Side-chain replacements in a minibinder against a MoaF-like protein

The target, a MoaF-like domain-containing protein from Actinomycetes: MTSPDAAPHPTASLPPQEDHVDGPSSTALAGAVLEYRYTRGTRYRLSFDHDGHVTFAELDAAPGGLPAPVLDYRARELRPGLVLVHWIVKPAAIHVTLAVDLTAGTVYAAAMMPPNRWEFWDSGVIDSVTRVAADGTPLPG

The starting binder, 74 residues long: LDLNSGDWSAEEIKDPEVKRAVVEALDRYLDRLLDHGPGVISAYLSFVREVVGYQMPDVYEEVVRRARRKLRER

Predicted structure:
Amino acid sequence: MTSPDAAPHPTASLPPQEDHVDGPSSTALAGAVLEYRYTRGTRYRLSFDHDGHVTFAELDAAPGGLPAPVLDYRARELRPGLVLVHWIVKPAAIHVTLAVDLTAGTVYAAAMMPPNRWEFWDSGVIDSVTRVAADGTPLPG
Amino acid sequence: LDLNSGDWSAEEIKDPEVKRAVVEALDRYLDRLLDHGPGVISAYLSFVREVVGYQMPDVYEEVVRRARRKLRER
């Protein structure tokens, strides 16, 4: 038996869980303020603080001045400038995953609300990225 | 009622009975969210806009009207 040269097993085990699933979230987006638009034209601002929170605002809608939620996010930098980020609006069971490609200037969204099997699947163009310091002060461009 | 936004046909998105059923389902879900505050409602409405509003903009507008009324009445 020459085990080192044996063919791969037909039921090869799944790769080990990545650290970002079980470990600390990436800080690649910390302090980033991202404005982008989906292909259908809706525009959003995402604001990532330095403590693992994100908030978002729809830039062109004025639904009576409702405040944006502050949400916990988890992120993994898949490669420099490409960040997978995820958050949940827990009371509504809305799960949002974005792939943010800062190099290409694109966002890809996969969002769903599983109790109703609703989903949103789109891409977008990043219009701007700015940064703020941990105290909220805008950083120079 | 199947609320999978990707499954509505061109006929269904124009059918008043389908539109009423979708509004009522969205309204029932909205009722469950009211105690969680206006930020949660805002996030919900943004999601509804992206999933439902571009196929049935009048449905989205009605849900927004209902959400605003419910928030005023609290």

The site combined a hydrophobic patch on the target (Phe56, Val89, Ile94, Ala111, Met113) with polar strand residues (Thr42, Tyr44, Glu58), a helical turn at Pro91 and Ala92, and loops carrying Leu66 and Trp118. The binder met it mainly with its second and third helices. Nothing was measured, and every structure and effect described here came from a prediction. Each candidate was built on the running best, initially the starting binder, and compared with it.

1. The binder received phenylalanine in place of Tyr29 and valine in place of Ala43. The tyrosine had hydrogen-bonded to the target's Ala92 backbone and touched Met113, while the alanine had faced its Phe56 and Val89. The variant was predicted to bind far worse and was dropped. Phe29 kept the nonpolar contacts but had no hydroxyl for the hydrogen bond, and Val43 exchanged Phe56 for the target's Pro69. The missing bond or crowding by the branched valine could have been responsible.

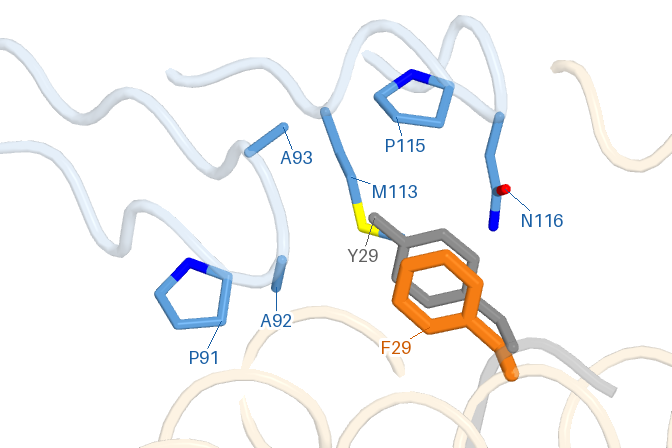
Phenylalanine (new, orange) in place of binder Tyr29 (old, gray), with target residues including Pro91, Ala92 and Met113 in blue. Throughout, dashed lines are the polar contacts of just the one model drawn; the text follows the consensus of the predictions, so the two can differ.

2. Glutamine went in place of binder Ser42, which had rested against the target's Leu66. With this replacement, the model suggested, binding would probably be improved, and it joined the running best. Gln42 still touched Leu66 and added hydrogen bonds to that residue's backbone and to target Glu58. The longer amide side chain apparently reached partners that serine could not.

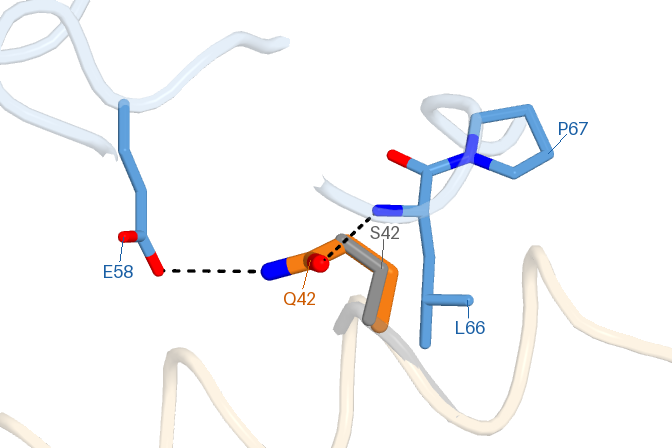
Glutamine in place of binder Ser42, with target Glu58, Leu66 and Pro67.

3. This candidate had glycine in place of Arg49 and asparagine in place of Tyr54. The arginine had touched target Thr42 and formed a salt bridge with Glu58, and the tyrosine had lain against target Arg40. Predicted affinity roughly matched the running best, which stayed unchanged. The bridge disappeared, as did binder Gln42's bond to Glu58. However, the Gly49 backbone hydrogen-bonded to Arg40, Asn54 still touched it, and binder Asp2 paired with target Arg117, so gains may have offset losses.

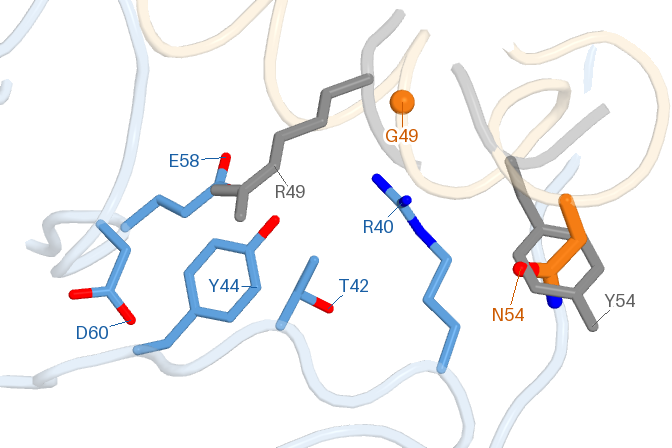
Glycine in place of binder Arg49 and asparagine in place of Tyr54, with target Arg40, Thr42 and Glu58.

4. The replacements were lysine in place of Tyr29, the partner of target Ala92 and Met113, and histidine in place of Tyr54, the neighbor of target Arg40. Relative to the running best, the pair seemed to favor complex formation in the model, and both were carried forward. Each preserved the old contacts, including the hydrogen bond to Ala92; lysine, like tyrosine, offers a donor on a long, largely nonpolar stem. Binder residues 2 to 4 also gained contacts with target Asn116, Arg117 and Trp118. Neither replacement could be credited alone.

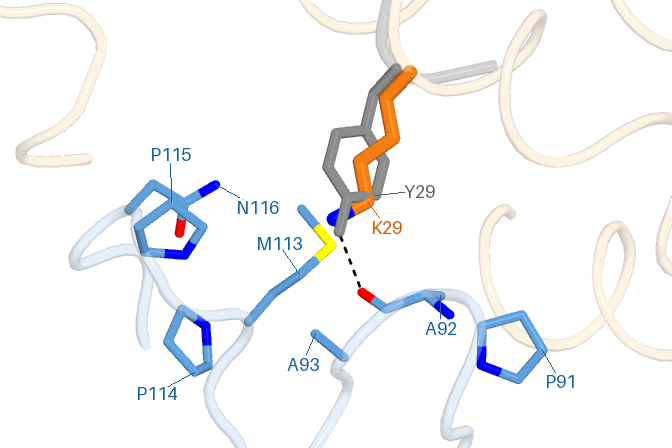
Lysine in place of binder Tyr29, with target Ala92, Met113 and their neighbors.

5. Serine was put in place of binder Val52, which had leaned on the target's Trp118. The serine variant was predicted to bind worse and was set aside. Ser52 still reached the tryptophan, but a small polar side chain probably covered the indole ring less well than valine's methyl groups.

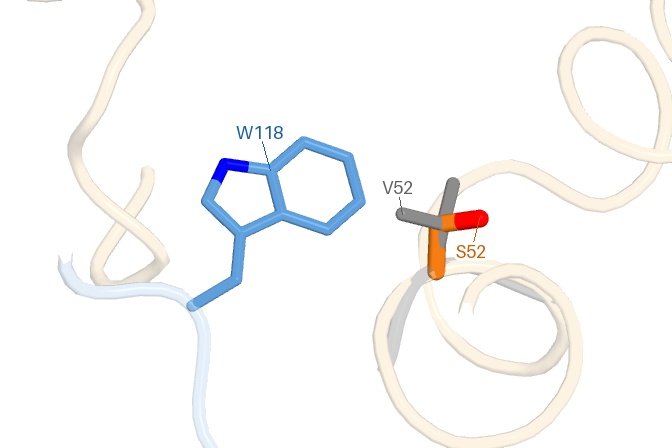
Serine in place of binder Val52, with target Trp118.

6. The binder took methionine in place of Ala25, which had made no persistent contact with the target, and lysine in place of Arg49, the partner of target Glu58. The model indicated that these replacements would probably improve binding, and both entered the running best. Met25 reached target Trp118, and Lys49 kept the salt bridge while lying against Glu58, although binder Ser46 lost its hydrogen bond there. Extra cover for the tryptophan was a plausible benefit, but the two effects were not separated.

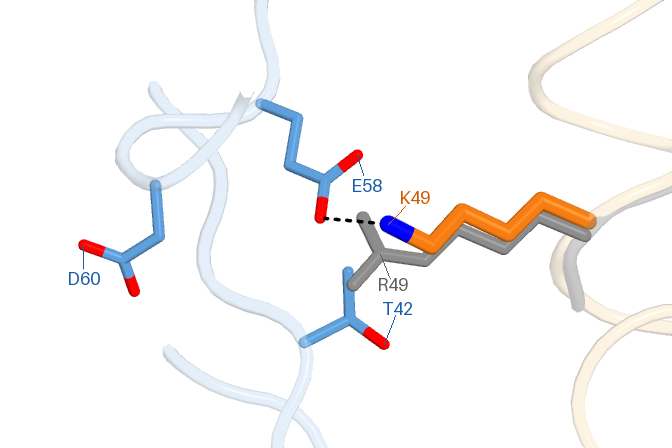
Lysine in place of binder Arg49, with target Thr42, Glu58 and Asp60.

7. Aspartate was tried in place of binder Met25, which had lain against target Trp118. Computed affinity fell below that of the running best, and methionine stayed. Asp25 found no lasting partner on the target. Short and charged, it was presumably ill suited to reaching and covering an aromatic ring.

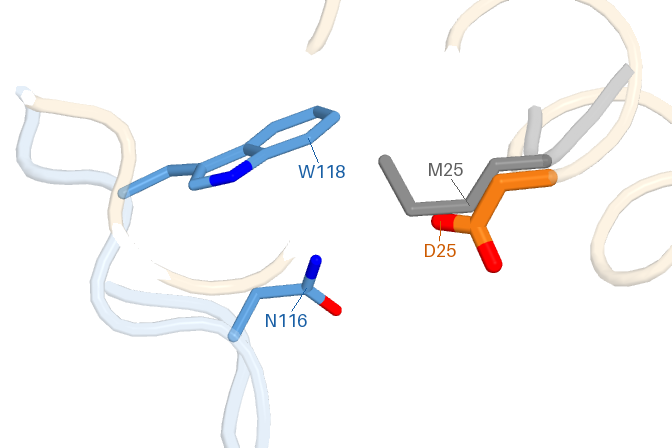
Aspartate in place of binder Met25, with target Asn116 and Trp118.

8. Next came phenylalanine in place of Lys29, the donor to target Ala92, and alanine in place of Leu33, which had covered target Pro91 and Ala92. Relative to the running best, the pair appeared to strongly disfavor the modelled complex and was discarded. Phe29 retained only target Met113, and Ala33 merely grazed Pro91. Binder Val40 also lost Pro91, while binder Ile41 and Leu71 lost target Leu66. Removing both the donor and the hydrophobic cover at the helical turn probably loosened a wider area.

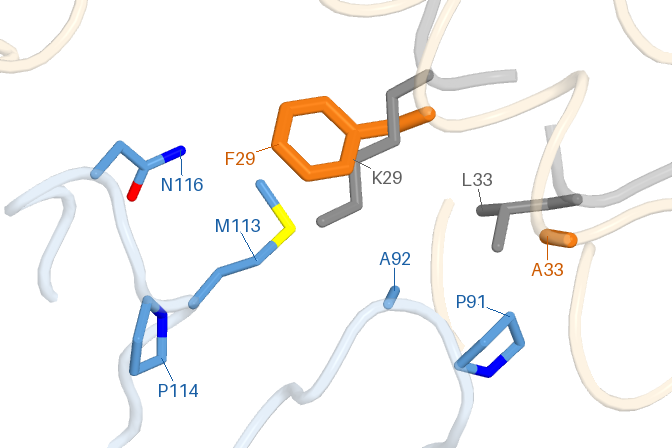
Phenylalanine in place of binder Lys29 and alanine in place of Leu33, with target Pro91, Ala92 and Met113.

9. The binder's N-terminal loop received glutamate in place of Asn4 and phenylalanine in place of Trp8. The asparagine had touched target Asn116 and made a backbone-to-backbone hydrogen bond with Arg117, and the tryptophan had met target Trp118. The variant was predicted to bind about as well and was not adopted. All those contacts survived, plausibly because a backbone bond depends little on the side chain and phenylalanine still supplied an aromatic face.

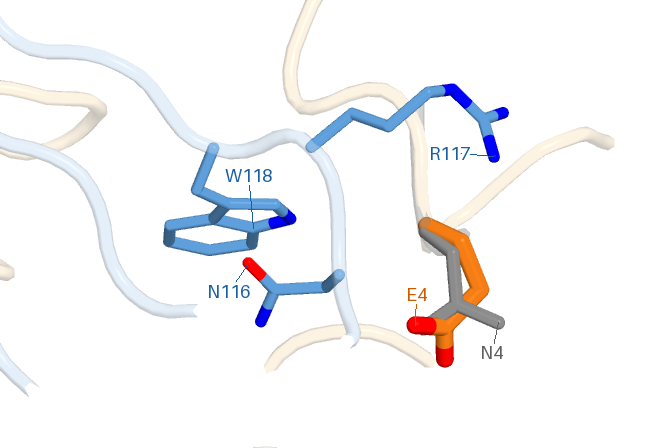
Glutamate in place of binder Asn4, with target Asn116, Arg117 and Trp118.

10. This candidate carried methionine in place of Val40, which had touched target Pro91, and leucine in place of Phe47, which had sat among target Ile94, Ala111, Met112, Met113 and Trp118. If these replacements were made, predicted binding would be severely compromised, so neither was kept. Met40 still met Pro91, but Leu47 reached only Ile94 and Met113. An underfilled hydrophobic pocket was the likeliest cause, though the methionine may have contributed.

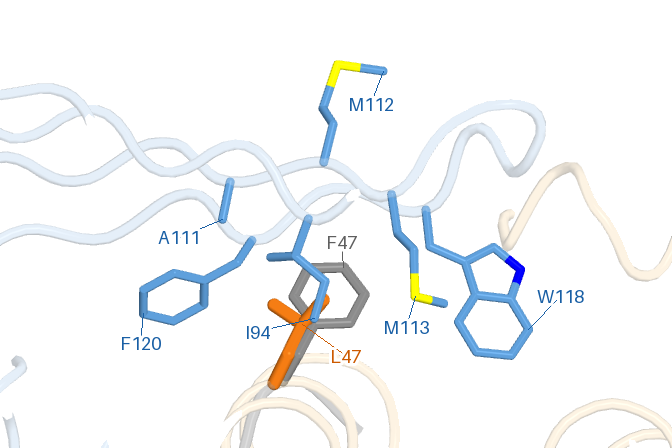
Leucine in place of binder Phe47, with target Ile94, Ala111, Met112, Met113, Trp118 and Phe120.

11. Leucine went in place of both Lys29 and Glu50. The lysine had bonded to target Ala92, while the glutamate had hydrogen-bonded to target Thr42 and Tyr44 and, through a backbone bond, to Arg40. Modelled affinity dropped far below the running best, which was retained. Leu29 only brushed target Met113 and Asn116. Leu50 lay among target Tyr38, Thr42, Tyr44 and Phe120 without any of the hydrogen bonds. Nonpolar contact apparently could not make up for the polar bonds lost at the two positions.

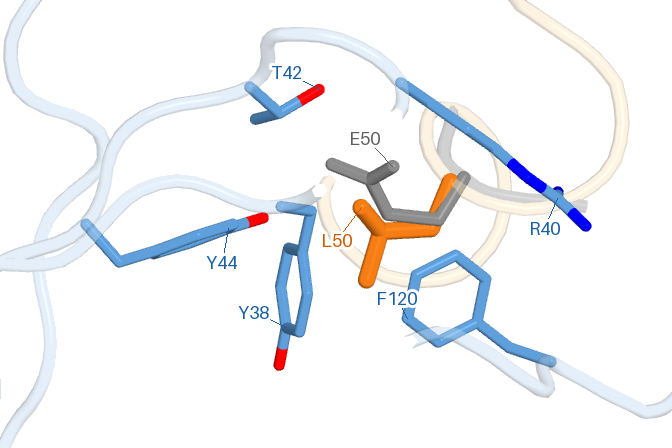
Leucine in place of binder Glu50, with target Tyr38, Arg40, Thr42, Tyr44 and Phe120.

12. The replacements were phenylalanine in place of Met25, beside target Trp118, and tryptophan in place of Pro38, beside target Pro67. Against the running best, they seemed to disfavor complex formation in the prediction and were dropped. Phe25 kept the tryptophan contact, and Trp38 touched target Leu66 as well as Pro67, so the contacts did not explain the decline. Awkward bulk, or losing a proline near the start of the binder's third helix, may have mattered.

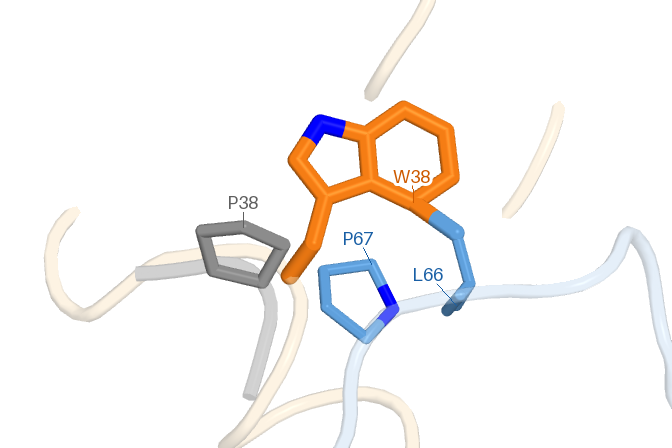
Tryptophan in place of binder Pro38, with target Leu66 and Pro67.

13. The binder was given asparagine in place of Ser5, which had only skimmed target Arg117 and Trp118, and isoleucine in place of Leu33, over target Pro91 and Ala92. This variant was computed to bind worse and went no further. Asn5 remained marginal, Ile33 lost Pro91, and binder Phe47 lost Trp118. Isoleucine branches closer to the backbone than leucine and may have fitted the turn less well, although it was not tested alone.

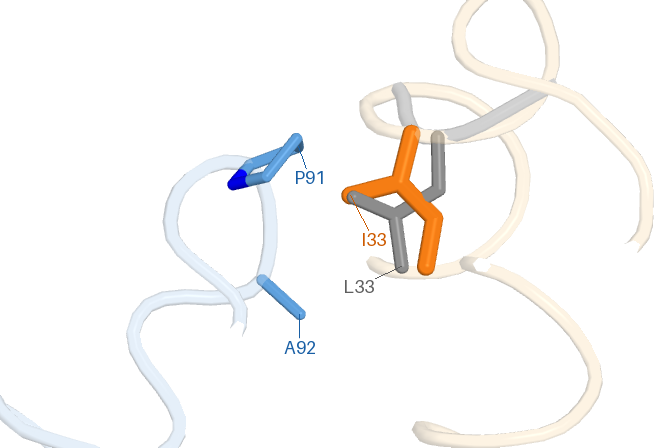
Isoleucine in place of binder Leu33, with target Pro91 and Ala92.

14. Phenylalanine in place of Trp8 was combined with asparagine in place of Gln42. The old residues had touched target Trp118 and Leu66 respectively, with glutamine's earlier hydrogen bonds no longer evident. With these replacements, predicted binding would be essentially untouched, and the running best stood. Phe8 kept its contact, while Asn42 touched target Leu66 and Pro69 and hydrogen-bonded to the Pro67 backbone. Either amide seemed able to suit this loop.

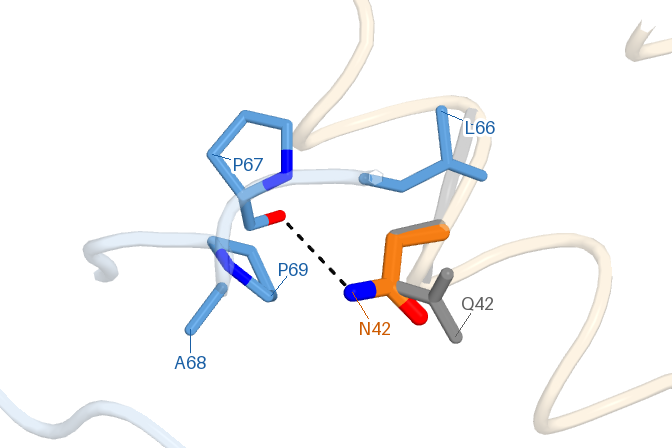
Asparagine in place of binder Gln42, with target Leu66, Pro67, Ala68 and Pro69.

15. This candidate had tyrosine in place of Trp8, against target Trp118, and lysine in place of Val40, against target Pro91. Predicted affinity was far lower than that of the running best, and both were rejected. Tyr8 scarcely met the tryptophan. Lys40 left Pro91 for target Leu71 and a hydrogen bond to the Lys90 backbone, while binder Lys29 lost its hold on Ala92. The long, charged side chain may have shifted the binder off the turn, though the tyrosine could share the blame.

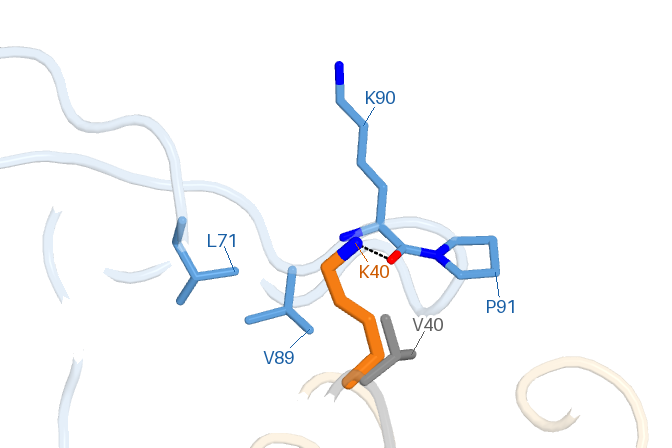
Lysine in place of binder Val40, with target Leu71, Val89, Lys90 and Pro91.

16. Phenylalanine went in place of Trp8 and aspartate in place of Met25, both of which had contacted target Trp118. Relative to the running best, the pair appeared to disfavor the computed complex and was not kept. Phe8 held its contact and Asp25 again made no stable one, while binder Lys29 lost target Met113 and binder Phe47 lost Trp118. Aspartate was the likelier cause, since it had been unfavorable alone and both earlier Phe8 candidates had been neutral.

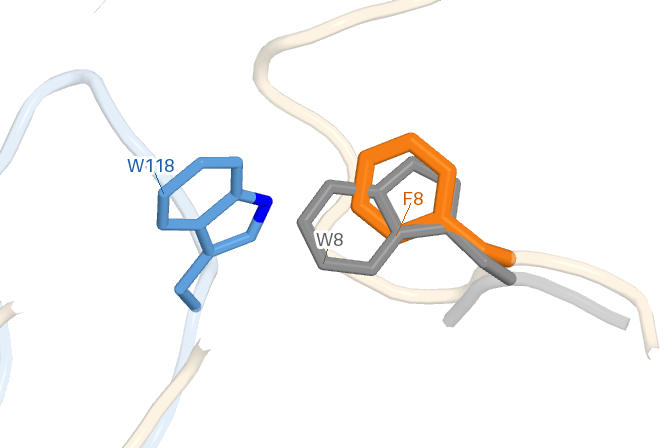
Phenylalanine in place of binder Trp8, with target Trp118.

17. The binder received phenylalanine in place of Leu33, over target Pro91 and Ala92, and isoleucine in place of Gln42, next to target Leu66. The variant was predicted to bind far worse and was discarded. Both new residues kept those contacts, but binder Lys29 lost its bond and contact with Ala92, and binder Ile41 lost Leu66. The larger ring may have displaced the lysine, while isoleucine offered the loop no polar group.

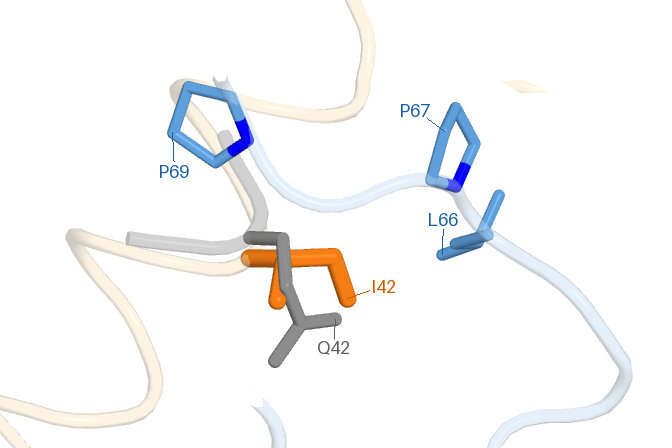
Isoleucine in place of binder Gln42, with target Leu66, Pro67 and Pro69.

The best design overall was candidate 6, which carried Met25, Lys29, Gln42, Lys49 and His54. Its interface was modelled with confidence, and it was predicted to bind far better than the starting binder.

Its sequence: LDLNSGDWSAEEIKDPEVKRAVVEMLDRKLDRLLDHGPGVIQAYLSFVKEVVGHQMPDVYEEVVRRARRKLRER

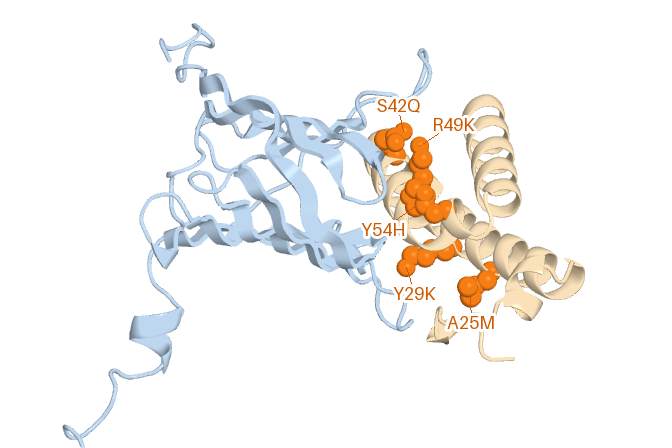
The final complex, with the target pale blue, the binder pale orange and the side chains that differ from the start as orange spheres.

The predictions favored a hydrophobic center held by well-placed hydrogen bonds, although most of the evidence came from paired replacements. Binder Phe47 filled the pocket around target Ile94, Ala111 and Met113, with a small Ala43 nearby. Target Trp118 favored nonpolar cover from binder Met25 and Val52, where aspartate and serine, respectively, each lowered predicted affinity alone.

At the target's Pro91 and Ala92, the models preferred binder Leu33 and Val40 together with a long hydrogen-bond donor, lysine or tyrosine, at position 29. Every candidate that lost the bond to Ala92 was predicted to be far worse. The polar margins favored an amide at binder position 42, beside the target's Leu66 loop, and Glu50 opposite target Thr42 and Tyr44. Binder positions 4, 49 and 54 appeared more forgiving, and position 8 accepted phenylalanine. The changes to avoid, on these predictions, were shrinking Phe47, resizing or reshaping the residues over Pro91, and trading the hydrogen-bonding side chains for purely hydrophobic ones.